# Reshaping an antibody against a DUF1828 protein

The surface this antibody covered on its target, a DUF1828 domain-containing protein from Pseudomonadota, ran from the N-terminus across several strands and a short loop to the side of a helix. It offered a mix of exposed backbone, hydrophobic patches and charged side chains, many of them glutamates. All structures and outcomes described here are predictions from a structural model, plausible but untested by experiment.

Target sequence: MLELTFFDTTSTPKIISVSEHCYERLAEIGFSKKVDYKNNDLTIEGESYSINSVELTEENRKTLLALIEGERQEELEKIFRQIDENPTIKEIRENLFYVKELTEIYKALKAEGNIYFSYE

Starting antibody variable domains: VH: QVQLVQSGAEVKKPGASVKVSCKGSGYPFEIYGHHWVRQAPGQRLEWIGEINHYFNNIKYNQKFKGRVTLTVDISASTAYMELSSLRSEDTAVYYCARSAPMDYNGSVKQIWGQGTLVTVSS VL: DVVMTQSPLSLPVTPGEPASISCRSSQSLLLSNGTNMLNWYLQKPGQSPQLLIYGASNRASGVPDRFSGSGSGTDFTLKISRVEAEDVGVYYCMQKGFTSNTFGQGTKVEIK

Here is the predicted structure of the unmutated complex.
Amino acid sequence: MLELTFFDTTSTPKIISVSEHCYERLAEIGFSKKVDYKNNDLTIEGESYSINSVELTEENRKTLLALIEGERQEELEKIFRQIDENPTIKEIRENLFYVKELTEIYKALKAEGNIYFSYE
Amino acid sequence: QVQLVQSGAEVKKPGASVKVSCKGSGYPFEIYGHHWVRQAPGQRLEWIGEINHYFNNIKYNQKFKGRVTLTVDISASTAYMELSSLRSEDTAVYYCARSAPMDYNGSVKQIWGQGTLVTVSS
Amino acid sequence: DVVMTQSPLSLPVTPGEPASISCRSSQSLLLSNGTNMLNWYLQKPGQSPQLLIYGASNRASGVPDRFSGSGSGTDFTLKISRVEAEDVGVYYCMQKGFTSNTFGQGTKVEIK
Repeated sequence: MLELTFFDTTSTPKIISVSEHCYERLAEIGFSKKVDYKNNDLTIEGESYSINSVELTEENRKTLLALIEGERQEELEKIFRQIDENPTIKEIRENLFYVKELTEIYKALKAEGNIYFSYE
Repeated sequence: QVQLVQSGAEVKKPGASVKVSCKGSGYPFEIYGHHWVRQAPGQRLEWIGEINHYFNNIKYNQKFKGRVTLTVDISASTAYMELSSLRSEDTAVYYCARSAPMDYNGSVKQIWGQGTLVTVSS
Repeated sequence: DVVMTQSPLSLPVTPGEPASISCRSSQSLLLSNGTNMLNWYLQKPGQSPQLLIYGASNRASGVPDRFSGSGSGTDFTLKISRVEAEDVGVYYCMQKGFTSNTFGQGTKVEIK
């Protein structure tokens, strides 16, 4: 499964499954490259793990939120242009699905209890 | 279309090494992770590890750590699994699989290679 | 070290009838958010494995709705509501961990 996982150090991880398009766009906008990965010792459901992950410092969180916000704004503007061109229901659903994915990631980044994230 | 094509069958002697290749096409290879799984004759599937070089993330099943090395060659769009110090119990079909993204209906689709038979015999 | 145990290991079935496969984990696979870290795979004769179910109950792309997954924590079930000839093969449950994955022994489903 291709997933983004957000961690609190003592509780339930938030797991977000991503589409092929979302994953490739996140790579293209620099979501994966503008922050540093390292092995962090995390406690998940009472067990300790060494997880290759990004620490969500104030700087990292701000950087990633800006990328997601910009991508969501661009995607919404694209959808508005497509409405003028008589899109199919399938086209509308696919575009809104991506906006939903971006919104879910945005919410996870805004949640201050999330201190790390990783890719699988 | 997304495709994984593995190298051909190999016959090895105990103590040798084998390197199985997995060539990906139809997707941006460099950003996806790849899993390796094996199956000995009549036995269960066994997860070997995962490599996602884009995030510098390599995971190994503890059983194989020290004998298995996962690598990629981005320019060839190819993932490799190398297993050293081969024993007869390493005789198996070795599979690669790409990390599985979700489709637009929220369903997950996973793509597998065709498998590579490695036979270890004296 | 998670141990995954399937039963039965062999399941002869009559086409058109239901089938049920059990999977038990030595540790709870349920996260506090209600997600179960369990997948089901089918390996048809002579083929690569294919994902059937992820997160205990979600069907993978292209999987018919006669397949359903249920259960939580340590006990999981895969059901086939009406077995078809194309459903023969070995079914595996797999624990999906944060650092490793573990398959069950497999359940061989075959036509009587």

Numbering runs sequentially along each chain. Antibody residues are labelled heavy or light, and all others belong to the target. Each design was built on the best one so far, the baseline, and compared with it.

## Design 1: heavy Ala100Asp and light Asn33Asp

Heavy Ala100Asp and light Asn33Asp together left computed binding about the same, and neither was kept. Heavy position 100 hydrogen-bonded to target Leu2 backbone to backbone, which either side chain allowed. Light position 33 gave up packing against Thr12 and moved its hydrogen bond from the backbone of Pro13 to that of Ile15.

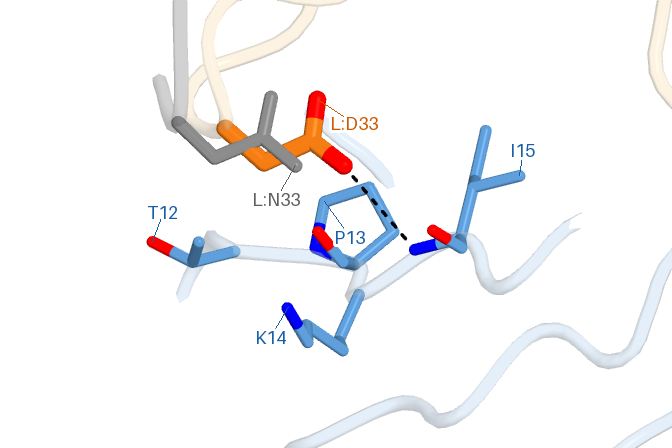
Light Asn33Asp, with the old side chain in gray, the new one in orange, and target Thr12, Pro13, Lys14 and Ile15 in blue. Only one of the repeated predictions is pictured each time, with dashes for its possible hydrogen bonds; the discussion ignores those that don't recur across predictions.

## Design 2: heavy Pro101Gly

Heavy Pro101Gly was predicted to strengthen binding and became the baseline. The proline, in CDR-H3, had rested against target Leu2, Ser19 and Glu20, whereas glycine only grazed Leu2 and Glu20. Heavy Met102 also lost a backbone hydrogen bond to Val18. These losses do not explain the gain, though glycine may have relieved strain imposed by the proline ring.

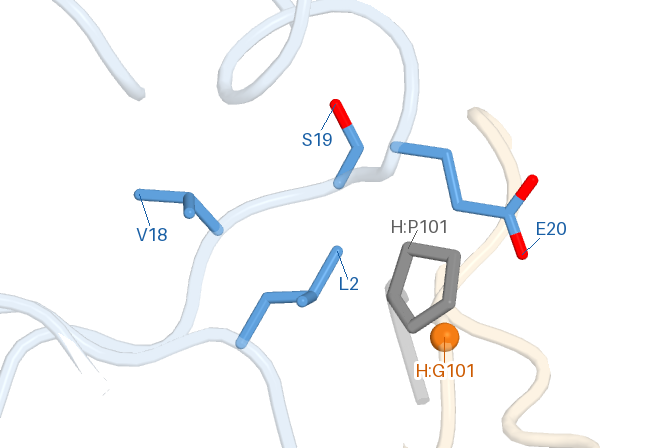
Heavy Pro101Gly beside target Leu2, Val18, Ser19 and Glu20.

## Design 3: heavy Tyr32Met

With heavy Tyr32Met, computed binding went down, so the tyrosine stayed. Its ring, in CDR-H1, lay against target Leu2, Tyr23 and Glu24, and it hydrogen-bonded to Glu24. Methionine kept only the Leu2 contact, and neighbouring heavy Ile31 lost its hold on Tyr23. A flexible side chain with no hydrogen-bond donor apparently could not fill the same role.

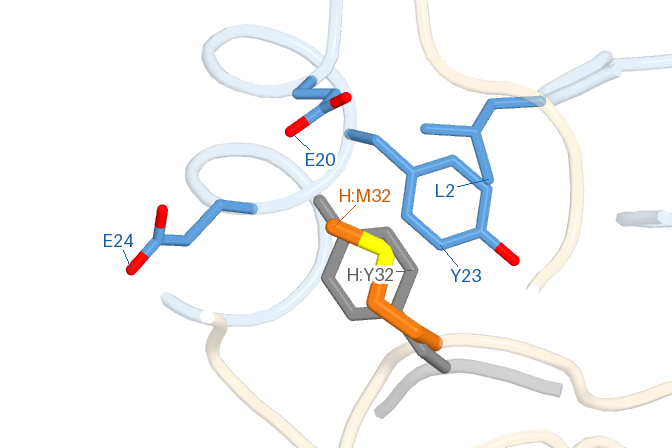
Heavy Tyr32Met beside target Leu2, Glu20, Tyr23 and Glu24.

## Design 4: heavy Ser99Asp

Heavy Ser99Asp made little difference in silico and was dropped. This CDR-H3 serine only brushed target Leu2, and aspartate was similarly marginal against Met1, Leu2 and Glu120. The position probably sat too far from the target for the added charge to matter much.

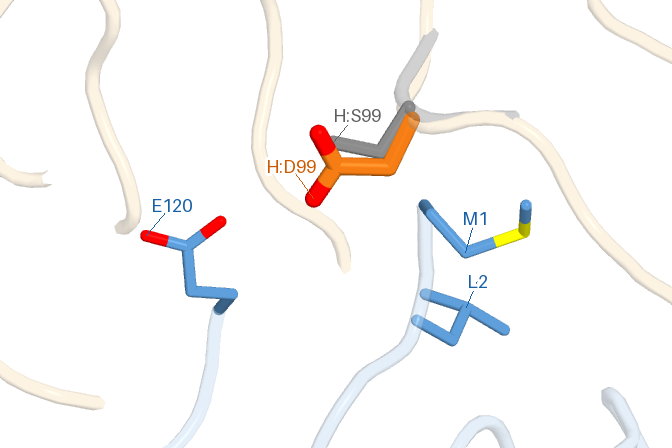
Heavy Ser99Asp near target Met1, Leu2 and Glu120.

## Design 5: heavy Met102Ser and light Asn33Asp

Pairing heavy Met102Ser with light Asn33Asp left predicted binding level, and the baseline stood. Serine lost methionine's packing against target Ser17, Val18, Ser19 and Phe97 but preserved the backbone hydrogen bond with Glu20. Light Asp33 met Lys14 and bonded to the backbone of Ile15 instead of Pro13. Either the methionine's packing was dispensable or the two substitutions offset each other.

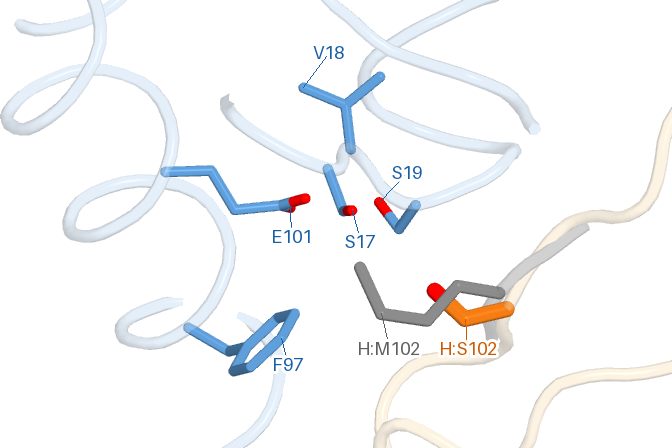
Heavy Met102Ser with target Ser17, Val18, Ser19, Phe97 and Glu101.

## Design 6: heavy Ile31Leu and light Leu31Tyr

The design carrying heavy Ile31Leu and light Leu31Tyr outperformed the baseline in silico, and both substitutions were carried forward. Heavy Leu31 no longer packed against target Tyr23, but kept its backbone hydrogen bond to it and its contacts with Glu24 and Ala27.

In CDR-L1, light Tyr31 covered both Pro13 and Ile15, where leucine had reached only Pro13. Light Ser32 exchanged its bonds to Glu45 for a backbone pairing with Pro13. The broad ring may have seated the two loops together, although this design alone could not assign the credit.

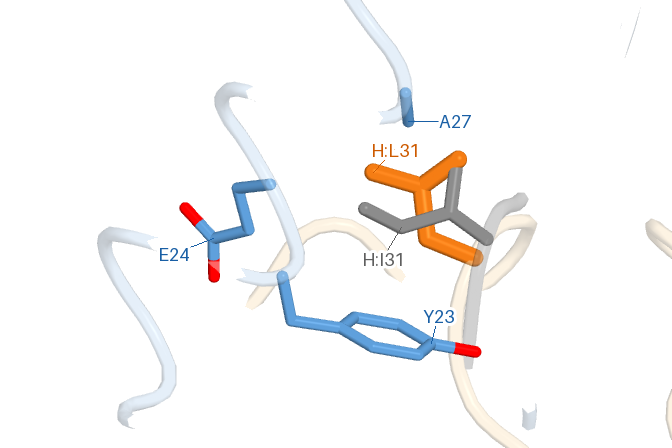
Heavy Ile31Leu beside target Tyr23, Glu24 and Ala27.

## Design 7: heavy Met102Asn and light Asn33Trp

Heavy Met102Asn with light Asn33Trp was predicted to weaken binding greatly, and both were discarded. Heavy Asn102 kept the backbone bond with target Glu20 but lost the packing against Val18, Ser19 and Phe97. Light Trp33 lay against Pro13 and Ile15 without asparagine's bond to the Ile15 backbone, and light Ser32 lost its bonds to Pro13. Since similar losses at heavy position 102 had been tolerated in design 5, the bulky tryptophan was the likelier cause, though it was never tested alone.

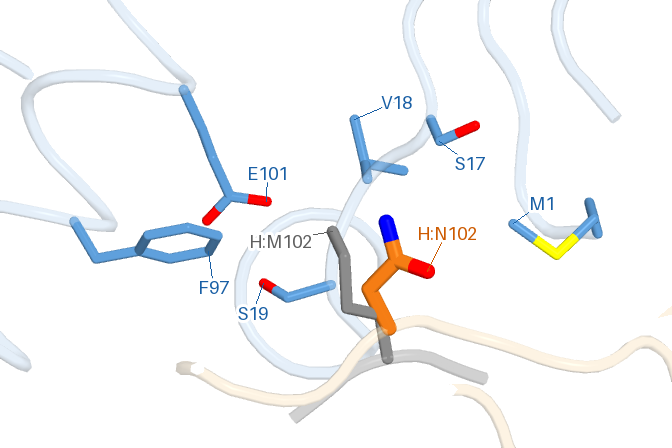
Heavy Met102Asn with target residues including Ser17, Val18, Ser19 and Phe97.

## Design 8: heavy Tyr32Asn and light Tyr31Gln

Combining heavy Tyr32Asn and light Tyr31Gln sent computed binding sharply down, and both tyrosines were retained. Heavy Asn32 scarcely reached target Leu2 and lost the contacts with Glu20, Tyr23 and Glu24. Light Gln31 touched Thr12 instead of Pro13 and Ile15. New hydrogen bonds from the CDR-H2 backbone to target Asn52 apparently could not make up for removing two aromatic rings.

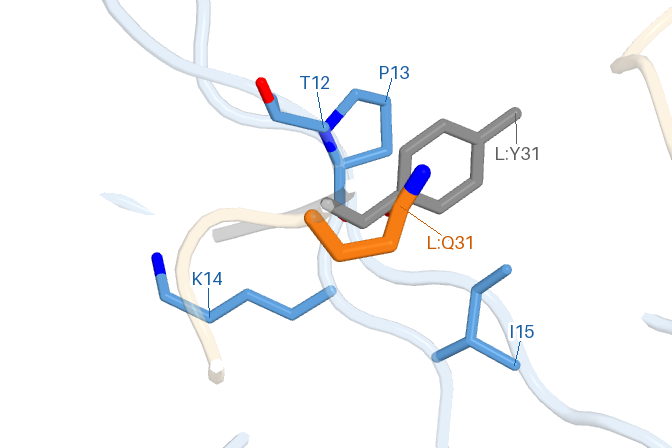
Light Tyr31Gln beside target Thr12, Pro13, Lys14 and Ile15.

## Design 9: light Tyr31Leu

The reversion light Tyr31Leu underperformed in silico and was not adopted. Leucine touched target Pro13 and Glu45 but missed Ile15, and light Ser32 lost its hydrogen bonds to Pro13. Because heavy Leu31 remained in place, this suggested that the light-chain tyrosine had contributed to the gain in design 6.

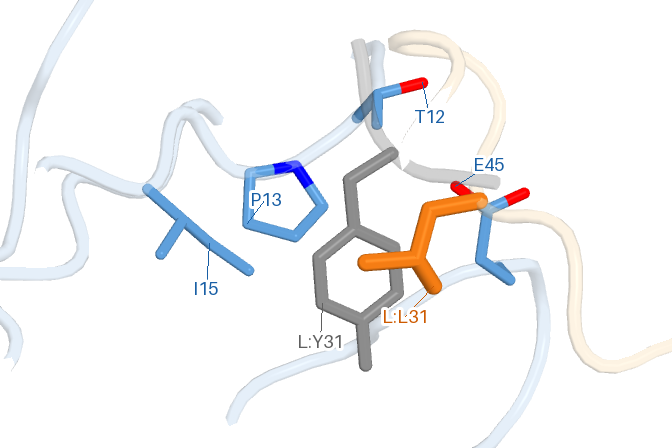
Light Tyr31Leu beside target Thr12, Pro13, Ile15 and Glu45.

## Design 10: heavy Tyr32Phe

Heavy Tyr32Phe was predicted to weaken binding, so the baseline held. Phenylalanine preserved the packing against target Leu2, Glu20, Tyr23 and Glu24, and only the hydrogen bond to Glu24 disappeared. As the two residues differ by just a hydroxyl, this pointed to that bond as a useful part of the interface.

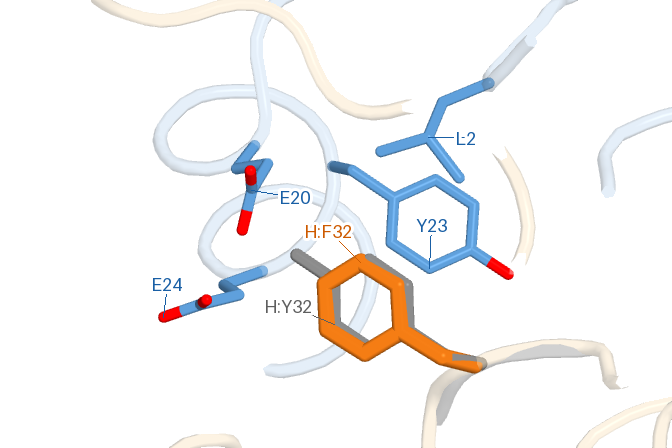
Heavy Tyr32Phe among target Leu2, Glu20, Tyr23 and Glu24.

## Design 11: heavy Tyr54Glu

After heavy Tyr54Glu, computed binding went up, giving a new baseline. The CDR-H2 tyrosine had lain against target Ala27, Ser32 and Lys33. Glutamate gave up Ala27, kept the packing and hydrogen bond with target Ser32, and formed a salt bridge with Lys33. Matching the lysine's positive charge seemed to be worth more than covering it with a ring.

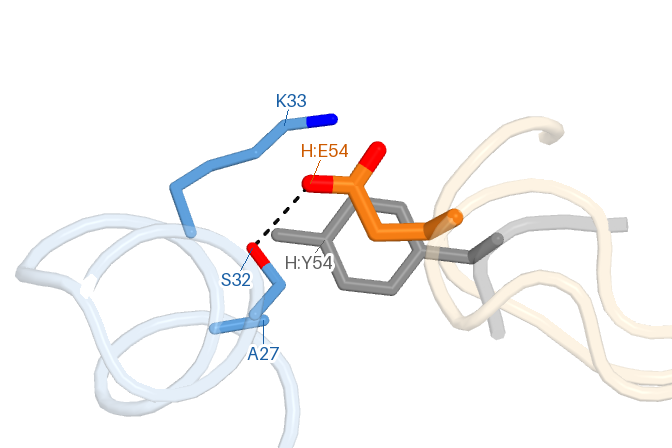
Heavy Tyr54Glu beside target Ala27, Ser32 and Lys33.

## Design 12: light Tyr31Leu and light Met37Arg

Light Tyr31Leu plus light Met37Arg roughly matched the baseline in silico, and neither was kept. Leucine lost the ring's packing against target Pro13 and Ile15, while arginine traded methionine's Ile15 contact for a salt bridge with Glu3. The charge pair might have offset the lost packing, or both substitutions might have mattered little.

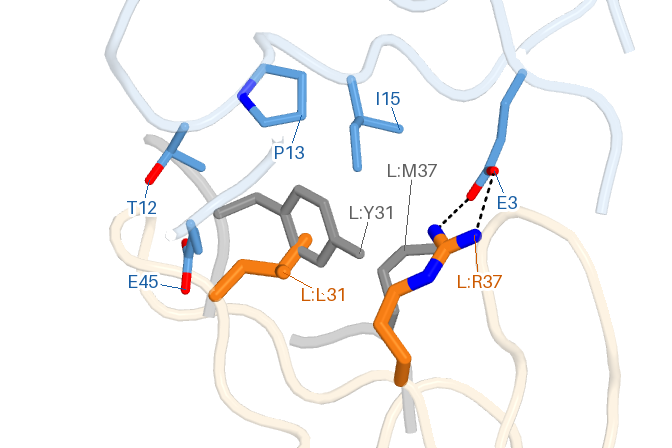
Light Tyr31Leu and light Met37Arg with target Glu3, Thr12, Pro13, Ile15 and Glu45.

## Design 13: light Asn33Asp

On its own, light Asn33Asp had no clear effect on predicted binding and was set aside. Aspartate stopped packing against target Ile15 but still touched Lys14 and bonded to the Ile15 backbone. Both side chains are small hydrogen-bond acceptors, which may explain the tolerance. No salt bridge with Lys14 appeared.

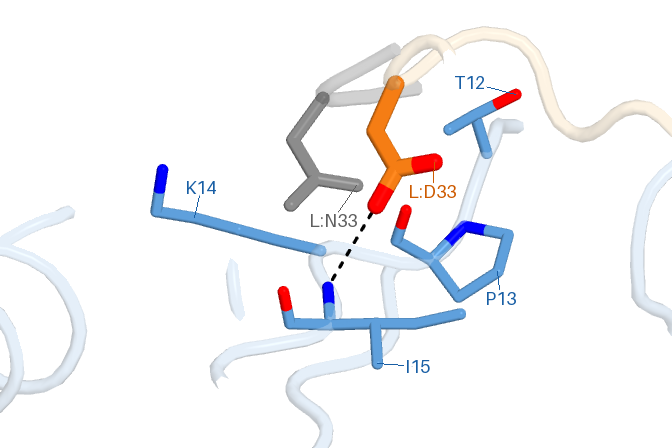
Light Asn33Asp beside target Thr12, Pro13, Lys14 and Ile15.

## Design 14: heavy Tyr104Phe

With heavy Tyr104Phe, computed binding held steady, as did the baseline. This CDR-H3 tyrosine touched target His21 and Glu94 and hydrogen-bonded to His21. Phenylalanine lost the bond but extended its packing to Ser19, Phe97 and Tyr98. Unlike in design 10, removing a hydroxyl brought new contacts, which perhaps compensated.

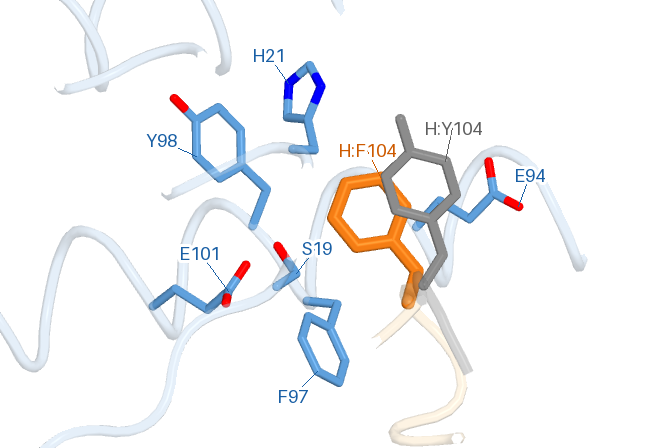
Heavy Tyr104Phe among target Ser19, His21, Glu94, Phe97, Tyr98 and Glu101.

## Design 15: light Ser32Gly

Light Ser32Gly was about neutral in silico and was not carried forward. The serine side chain had bonded to the backbone of target Thr12, Pro13 and Lys14. Glycine lost those bonds, but its own backbone still engaged Thr12 and Pro13, suggesting that the main chain did most of the work here.

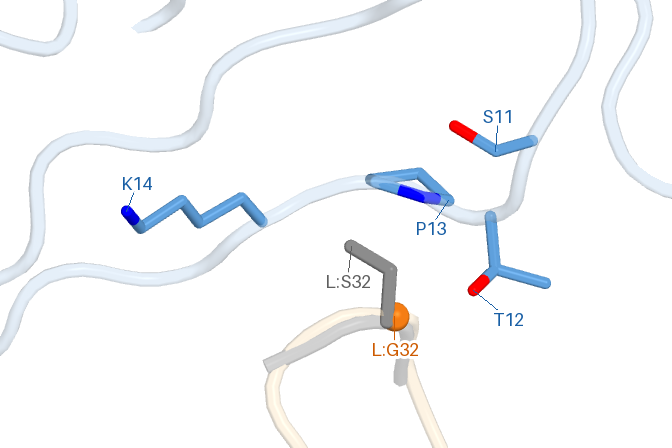
Light Ser32Gly beside target Ser11, Thr12, Pro13 and Lys14.

## Design 16: heavy Tyr32Trp and heavy Met102His

Together, heavy Tyr32Trp and heavy Met102His underperformed in silico and were dropped. Tryptophan kept a hydrogen bond to target Glu24 but lost contact with Tyr23, as did the backbone of heavy Leu31. Histidine added bonds to the Val18 and Ser19 backbone while losing Phe97, and heavy Tyr104 lost its bond to His21. Either substitution could have been responsible.

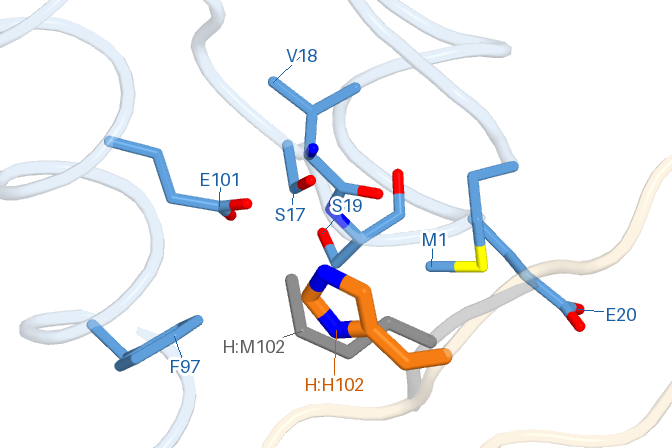
Heavy Met102His with target residues including Val18, Ser19, Glu20 and Phe97.

## Design 17: light Tyr31Leu

Light Tyr31Leu, now on the baseline containing heavy Glu54, left computed binding essentially unchanged, and the tyrosine stayed. Leucine exchanged target Pro13 and Ile15 for Glu45, while light Ser32 shifted hydrogen bonds from Thr12 to Glu45. The contacts do not clearly explain why the same substitution had been costly in design 9. The result also meant that design 12 was no evidence of a benefit from arginine.

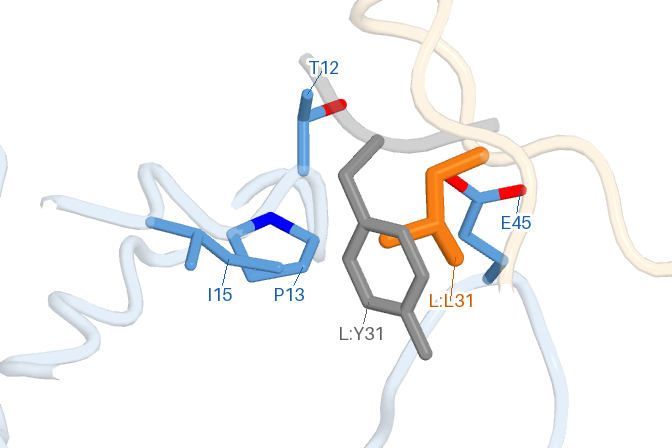
Light Tyr31Leu with target Thr12, Pro13, Ile15 and Glu45.

## Heavy Ile31Leu, Tyr54Glu and Pro101Gly with light Leu31Tyr

Design 11, which carried these four substitutions, was the best overall. It far outperformed the starting antibody in silico, and its interface was predicted with confidence.

Final sequence: VH: QVQLVQSGAEVKKPGASVKVSCKGSGYPFELYGHHWVRQAPGQRLEWIGEINHEFNNIKYNQKFKGRVTLTVDISASTAYMELSSLRSEDTAVYYCARSAGMDYNGSVKQIWGQGTLVTVSS VL: DVVMTQSPLSLPVTPGEPASISCRSSQSLLYSNGTNMLNWYLQKPGQSPQLLIYGASNRASGVPDRFSGSGSGTDFTLKISRVEAEDVGVYYCMQKGFTSNTFGQGTKVEIK

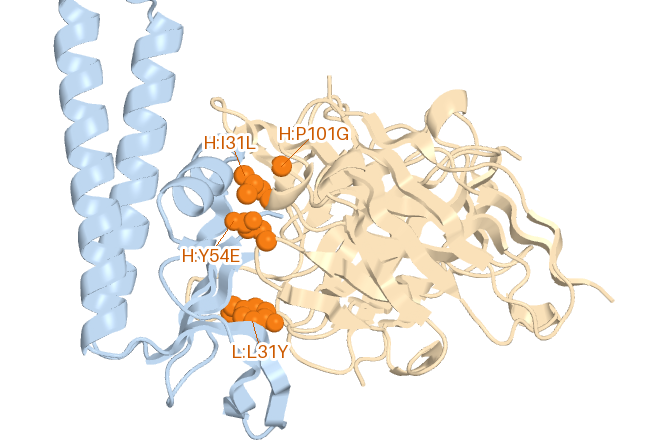
The whole final complex, with the target in pale blue, the antibody in pale orange and the substituted side chains as orange spheres.

## What this target wants from a binder

Along the target's helix, the predictions favored tyrosine at heavy position 32, with a ring to cover Leu2 and Tyr23 and a hydroxyl to bond with Glu24. At heavy position 54 they preferred glutamate to tyrosine, opposite Lys33. In CDR-H3 they favored glycine over proline at heavy position 101, between residues that paired with the backbone of Leu2 and Glu20.

At the target's Thr12 to Ile15 stretch, the predictions leaned toward tyrosine at light position 31, although its advantage over leucine depended on the baseline. A small hydrogen-bond acceptor, asparagine or aspartate, suited light position 33. The modelled interface also included salt bridges from heavy Arg98 to Glu20, heavy Lys59 to Glu120 and light Lys96 to Glu3, plus a hydrophobic patch around light Phe98, but those positions were never varied.

The predictions argued most clearly against replacing heavy Tyr32, even with phenylalanine. Tryptophan at light position 33, glutamine at light position 31, and asparagine or histidine at heavy position 102 also deserve caution, though each appeared only alongside another substitution.